The target is a restriction endonuclease type IV Mrr domain-containing protein from Nitrososphaerota.

Target sequence: MDSSISIPDEHKGLVRKLMEHFESMGLIVTCACSGYVDCEKVKIFEPDVRARDVNQELDYIGEAKTCGNINNQYTKQQFQEFANKVMTSGKSIGKDVPFYIIISKGCESELHQVLIELGLENRKNIHII

Starting minibinder sequence: NSEEERVEQIIRLVRFILKILRRIQKKKMSGEEREELEEIESLLEELLEALKAGEFEEARRILEEMRRLAKKMGKSLFLIKRNIDFLIKKFFN

Folding the sequences together gives this model.
Amino acid sequence: MDSSISIPDEHKGLVRKLMEHFESMGLIVTCACSGYVDCEKVKIFEPDVRARDVNQELDYIGEAKTCGNINNQYTKQQFQEFANKVMTSGKSIGKDVPFYIIISKGCESELHQVLIELGLENRKNIHII
Amino acid sequence: NSEEERVEQIIRLVRFILKILRRIQKKKMSGEEREELEEIESLLEELLEALKAGEFEEARRILEEMRRLAKKMGKSLFLIKRNIDFLIKKFFN
């Protein structure tokens, strides 16, 4: 094996950073991949992390992508569904669900290009970390 | 006042963590992991009652016990450990 971290281990590291980011915002993480709590799907796609602002009753979605997994059809469909999710109940009904994307270093331009292709580059609910 | 609001936020958080625990896929756990989870769930229920009753020194003791148990919990329970740490930070500031 190369001296580099394997793709599954790299992805797990990104998920942990995503969880830390949500927690630093004062959110509680409600599920994460490999955390014994499956995340509720958006259509057919399971987010890597979900978190919640308990006081505002607002859900947050997070997805981690390594560089080799950004520019493909599955990811593009996934991003479209997550970016378009809207709260259907509670105090925040009707608000866009904030969608957080974390990626490996060095592929920011590729992510930007994918978001442009999908027409998502100016979406206010998308946050890149 | 802001202390009453803070206590209410903690109560809501404890209730939400209990909901998370009830969704956990216990079939995939070892017997030891299930026992640890059940112990934490029991402490969270006691914590909730202490908070509702305004028994904040009892709540503190319960949180300290939860901290000790969380340190011993297996790595596969990392989400629950993080939720407990988050709760403790919110309570103690």

All structures and binding effects described here are computed, not measured.

## Variant 1: Q9I, L13I

After Q9I and L13I in the binder's first helix, the interface is predicted to be about as stable as in the starting design, which remains the reference (the best design so far). Q9 and L13 rest against target N55 and I28, respectively. The isoleucines only graze these residues, with I13 also brushing target V54.

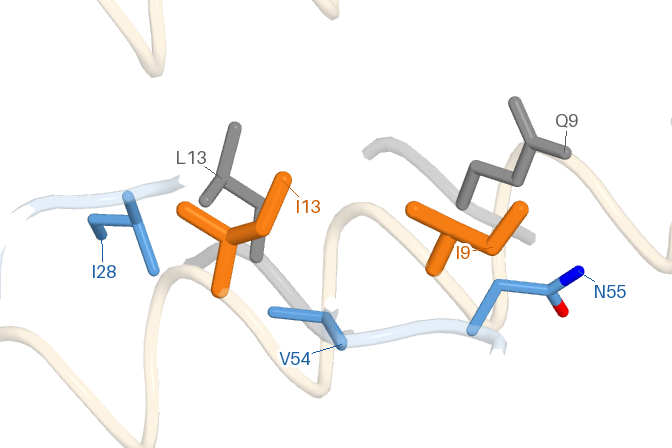
L13I and Q9I beside target I28, V54 and N55, with old side chains gray, new ones orange and target residues blue. Throughout, dashed lines are the polar contacts of just the one model drawn; a bond that most other predictions lack is treated as absent in the text.

## Variant 2: I20N, L79R

Versus the reference, the I20N/L79R variant is probably a far weaker binder and is discarded. In the reference, I20 lies against target T30, and L79, in the fourth helix, against target V29, C31 and V37. The variant cannot be placed reliably on the target, plausibly because polar or charged groups suit this largely nonpolar surface poorly.

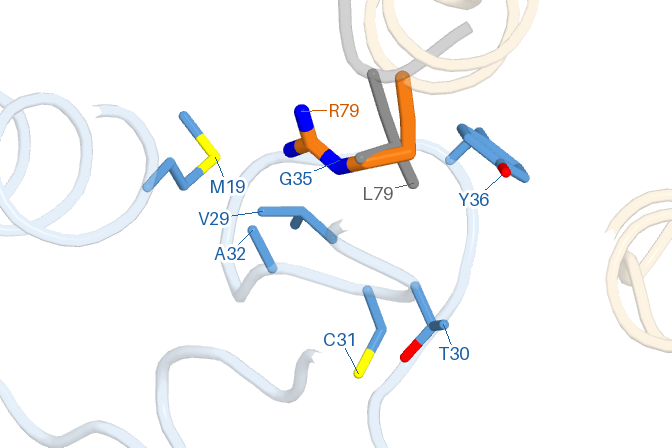
L79R with target M19, V29, T30, C31, A32, G35 and Y36.

## Variant 3: Q9K, R23K

The Q9K/R23K variant is predicted to bind neither more strongly nor more weakly, so the reference stands. K9 keeps the contact with target N55, while K23 loses the arginine's hydrogen bond to the backbone of target D38. That bond appears dispensable.

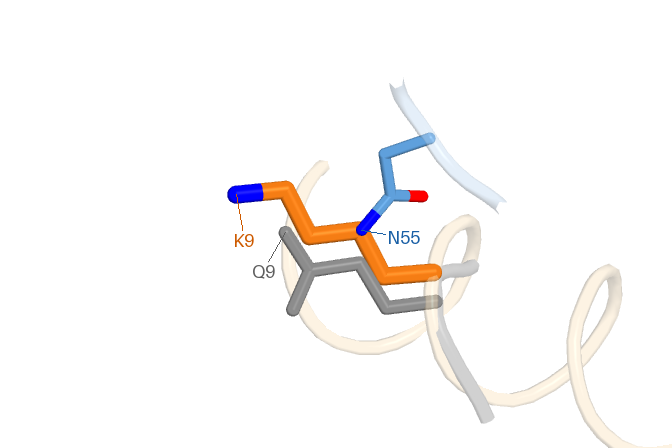
Q9K next to target N55.

## Variant 4: K28S, S76A, F86Y

Together, K28S, S76A and F86Y reduce predicted binding and are dropped. In the reference, loop residues K28 and S76 touch target Y36, S76 through a hydrogen bond, while F86 covers target E23, G26, L27 and I28. The variant has no dependable binding geometry, so the contacts cannot show which mutation is responsible.

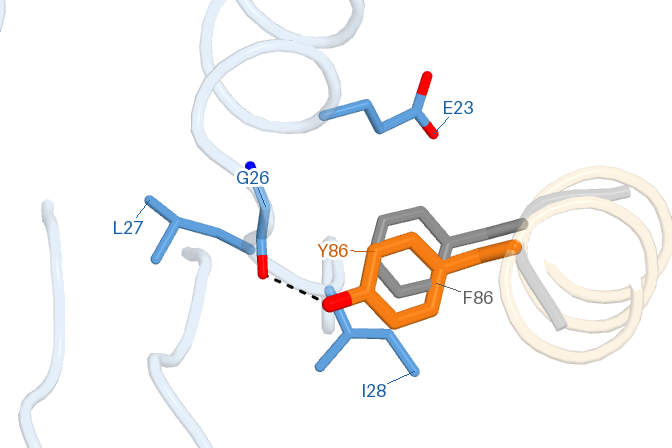
F86Y with target E23, G26, L27 and I28.

## Variant 5: F78S, F86V

F78S and F86V, both in the fourth helix, help predicted binding, and this variant becomes the reference. S78 gives up the phenylalanine's contacts with target M19, S34 and G35. V86 retains target E23 and I28 but not G26 or L27, and binder L13 gains target V54. Removing bulky rings may let the helices settle better, although the mostly reduced contacts do not themselves explain the gain.

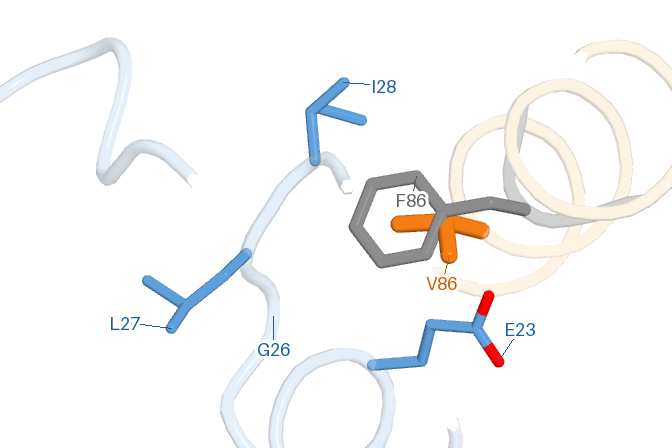
F86V with target E23, G26, L27 and I28.

## Variant 6: K28R, S76N

With the loop mutations K28R and S76N, the modelled association is weaker than in the reference, and neither is kept. R28 contacts target Y36 more fully than the lysine does and adds a salt bridge to target D38. N76, like the serine, touches Y36. These contacts do not account for the loss.

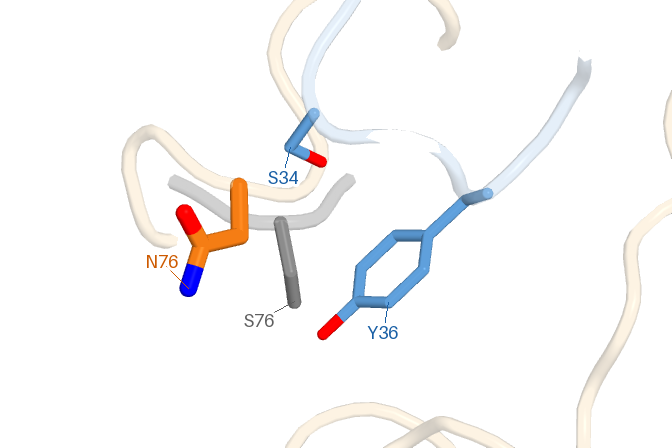
S76N near target S34 and Y36.

## Variant 7: K71E, S78R

After K71E and S78R, the interface is predicted to be far more stable, and both enter the reference. Position 71, in the third helix, has no persistent target contact before or after. R78 just reaches target Y36, unlike the serine, while binder M29 and L77 lose that residue. So large a gain is not evident from the contacts, and either mutation could contribute.

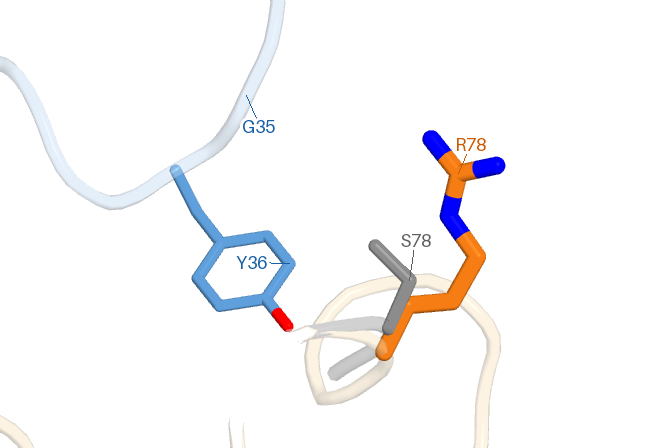
S78R near target G35 and Y36.

## Variant 8: L13I, V86H

Versus the reference, L13I/V86H is probably the weaker binder and is set aside. I13 keeps target I28 but loses V54, and H86 trades target E23 for G26 while retaining I28. Binder I17 also loses target I28, suggesting a looser fit around this hydrophobic side chain.

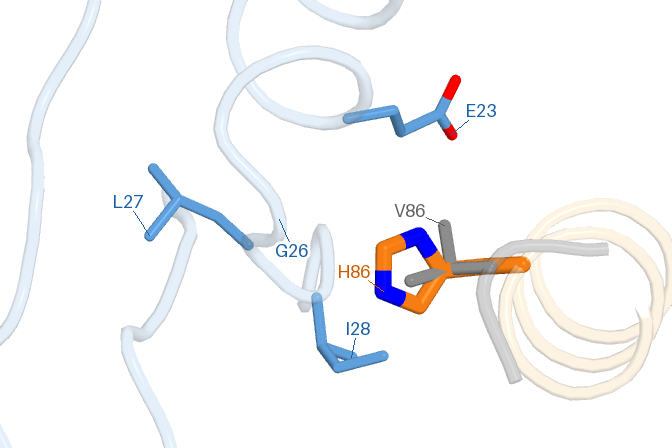
V86H with target E23, G26, L27 and I28.

## Variant 9: R23K, R82M, V86H

The R23K/R82M/V86H variant is expected to bind far more weakly, leaving the reference unchanged. Position 23 has no lasting target contact in either form, and H86 again shifts from target E23 to G26. M82 still lies against target M19 and E23 but, being uncharged, cannot form the arginine's salt bridge to E23. That loss is a likely cause, and new binder contacts with target Y36 do not make up for the changes.

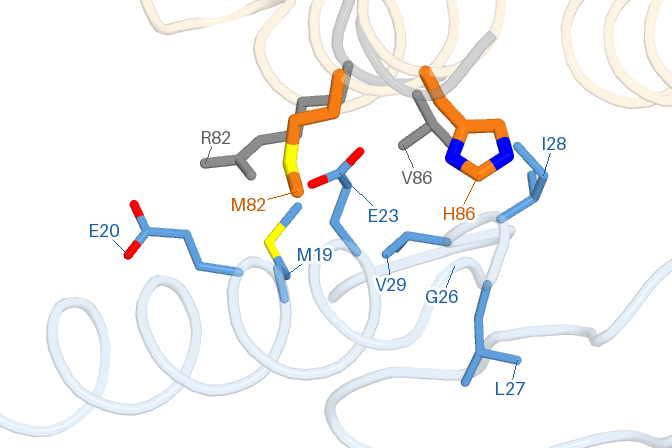
R82M and V86H with target M19, E20, E23 and G26 to V29.

## Variant 10: I10F, L13I, K90M

Together, I10F, L13I and K90M improve predicted binding and are carried forward. Position 10 stays clear of the target, and I13 preserves the leucine's contacts with target I28 and V54. M90 settles against target G26, which the lysine does not reach steadily, and binder R78 gains a hydrogen bond to the backbone of target G35. These additions may explain the gain, although no mutation is isolated.

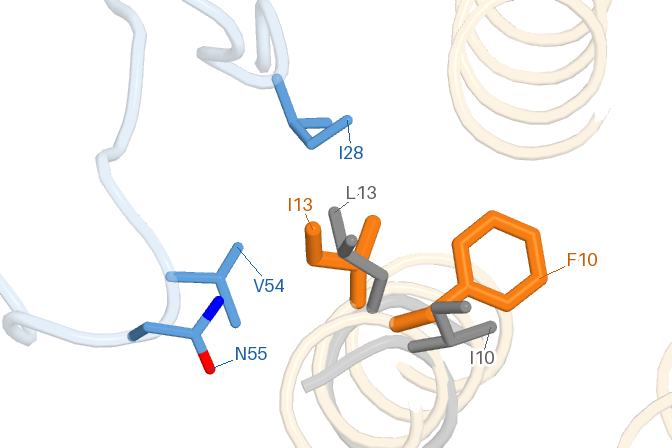
L13I and I10F with target I28, V54 and N55.

## Variant 11: R82M, V86H

R82M and V86H greatly hurt predicted binding and are rejected. The salt bridge to target E23 disappears again, H86 exchanges E23 for target G26, and binder M90 loses G26. Removing the arginine also relieves a close approach to the like-charged target R16, evidently without enough benefit. The repeated large loss supports a role for the salt bridge, although V86H is present both times.

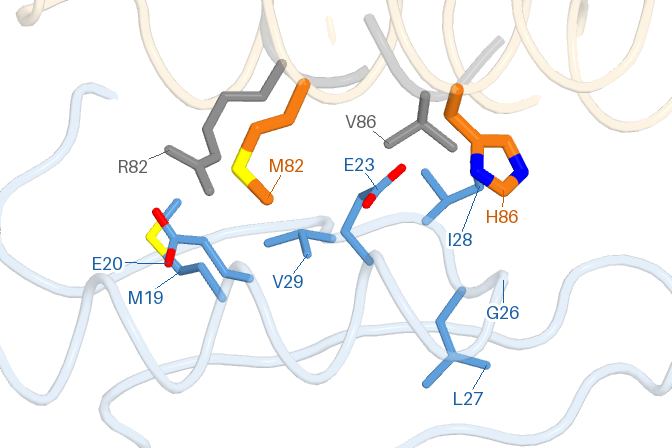
R82M and V86H with target M19, E20, E23 and G26 to V29.

## Variant 12: R12Y, R78E

With R12Y and R78E, the modelled association is far weaker, so the reference is retained. Y12 replaces the arginine's hydrogen bond to target N55 with one to E57 and lies against target V54 and N55. E78 still touches target Y36 but loses hydrogen bonds to the backbone of target S34 and G35. Arginine can donate to backbone carbonyls and glutamate cannot, a plausible cause, though R12Y may contribute.

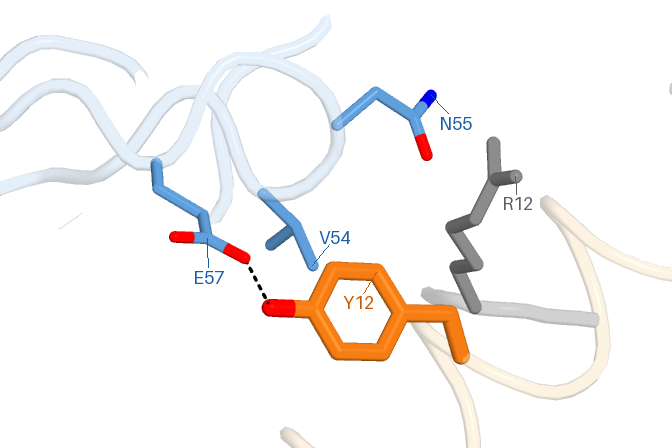
R12Y with target V54, N55 and E57.

## Variant 13: R23K, L48I, V86H

After R23K, L48I and V86H, the interface is plausibly as stable as before, and the reference stays. Positions 23 and 48 have no sustained target contact in either form. H86 keeps target E23, loses I28 and hydrogen-bonds to the backbone of target L27. Histidine is thus tolerated here, which points toward R82M as the main liability in variants 9 and 11.

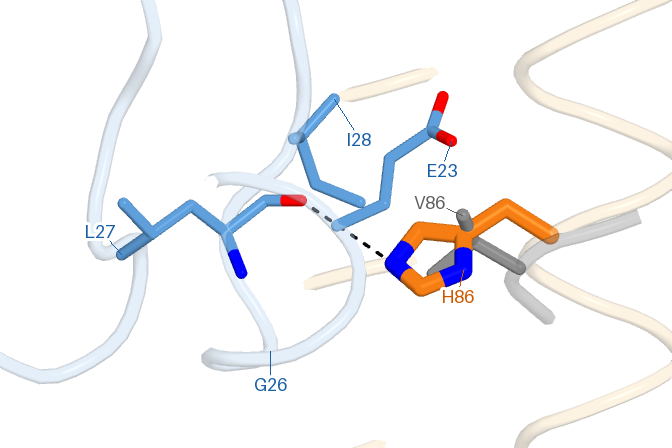
V86H with target E23, G26, L27 and I28.

## Variant 14: I13F, M90H

Versus the reference, I13F/M90H is probably a much weaker binder and is not adopted. No trustworthy binding arrangement emerges. A phenyl ring may be too large where I13 meets target I28 and V54, or histidine may poorly replace M90 against target G26.

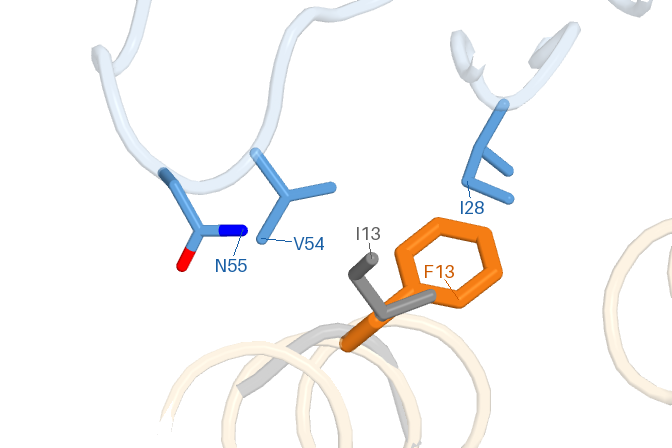
I13F laid onto the earlier design's pose, with target I28, V54 and N55.

## Variant 15: I20V, I24V

The I20V/I24V variant is predicted to be the stronger binder and becomes the reference. Both mutations trim a methyl group from the first helix. V20 touches target T30 more lightly than the isoleucine does, and V24 brushes target V37, with which I24 has no consistent contact. Reduced crowding is possible, but the contacts offer no clear explanation.

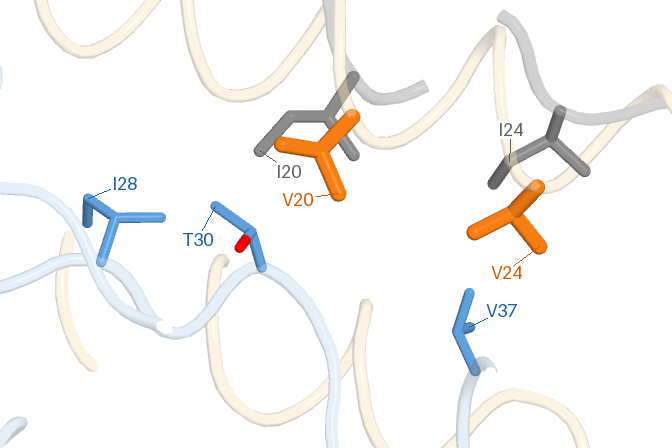
I20V and I24V with target I28, T30 and V37.

## Variant 16: F16V, V86H

F16V and V86H reduce predicted binding and are not kept. F16 spans target I28, T30, R52 and V54, whereas V16 reaches only I28 and V54. H86 keeps target E23, but both it and binder I17 lose target I28. The aromatic ring probably provides coverage that valine cannot, although V86H may share the responsibility.

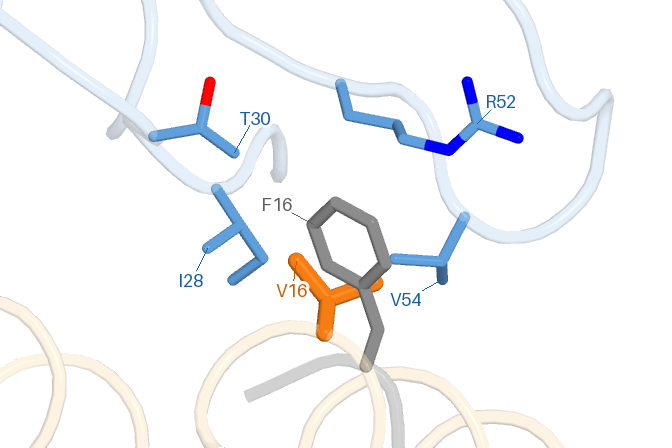
F16V with target I28, T30, R52 and V54.

## Overall design and target preferences

Variant 15 is the best design overall, with a confidently modelled interface and far stronger predicted binding than the start. It carries I10F, L13I, I20V, I24V, K71E, F78R, F86V and K90M.

Final sequence: NSEEERVEQFIRIVRFILKVLRRVQKKKMSGEEREELEEIESLLEELLEALKAGEFEEARRILEEMRRLAEKMGKSLRLIKRNIDVLIKMFFN

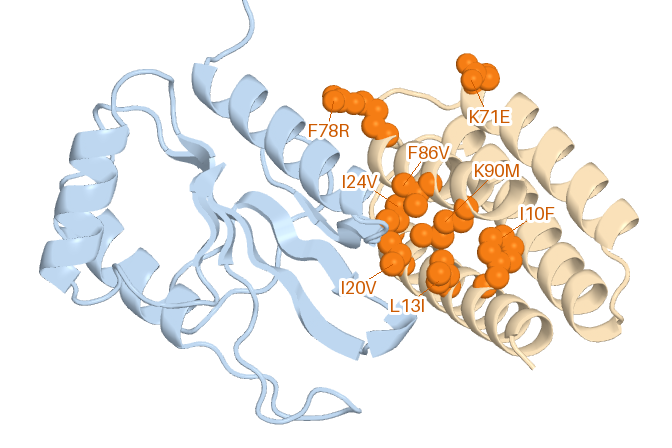
The final complex, with the target pale blue, the binder pale orange and side chains that differ from the start as orange spheres.

The predictions favor nonpolar coverage of the target strand from I28 to T30, and of nearby V54, by the binder's first and fourth helices. This means an aromatic residue at binder position 16 and aliphatic residues at 13, 17 and 79. Compact valines suit positions 20, 24 and 86, and methionine at 90 reaches target G26.

Around this core, the favored design places binder R82 in a salt bridge with target E23 and R78 beside the target loop containing Y36. Binder R12 hydrogen-bonds to target N55, and N83 to the backbone of target V29.

Because mutations are always combined, individual assignments remain inferences. The predictions argue against removing the charge at binder position 82, reversing it at 78, enlarging 13, shrinking 16, or making 20 and 79 polar. Histidine at 86 never appears in an improved variant, and extra binder contacts with target Y36 and D38 do not by themselves signal stronger predicted binding.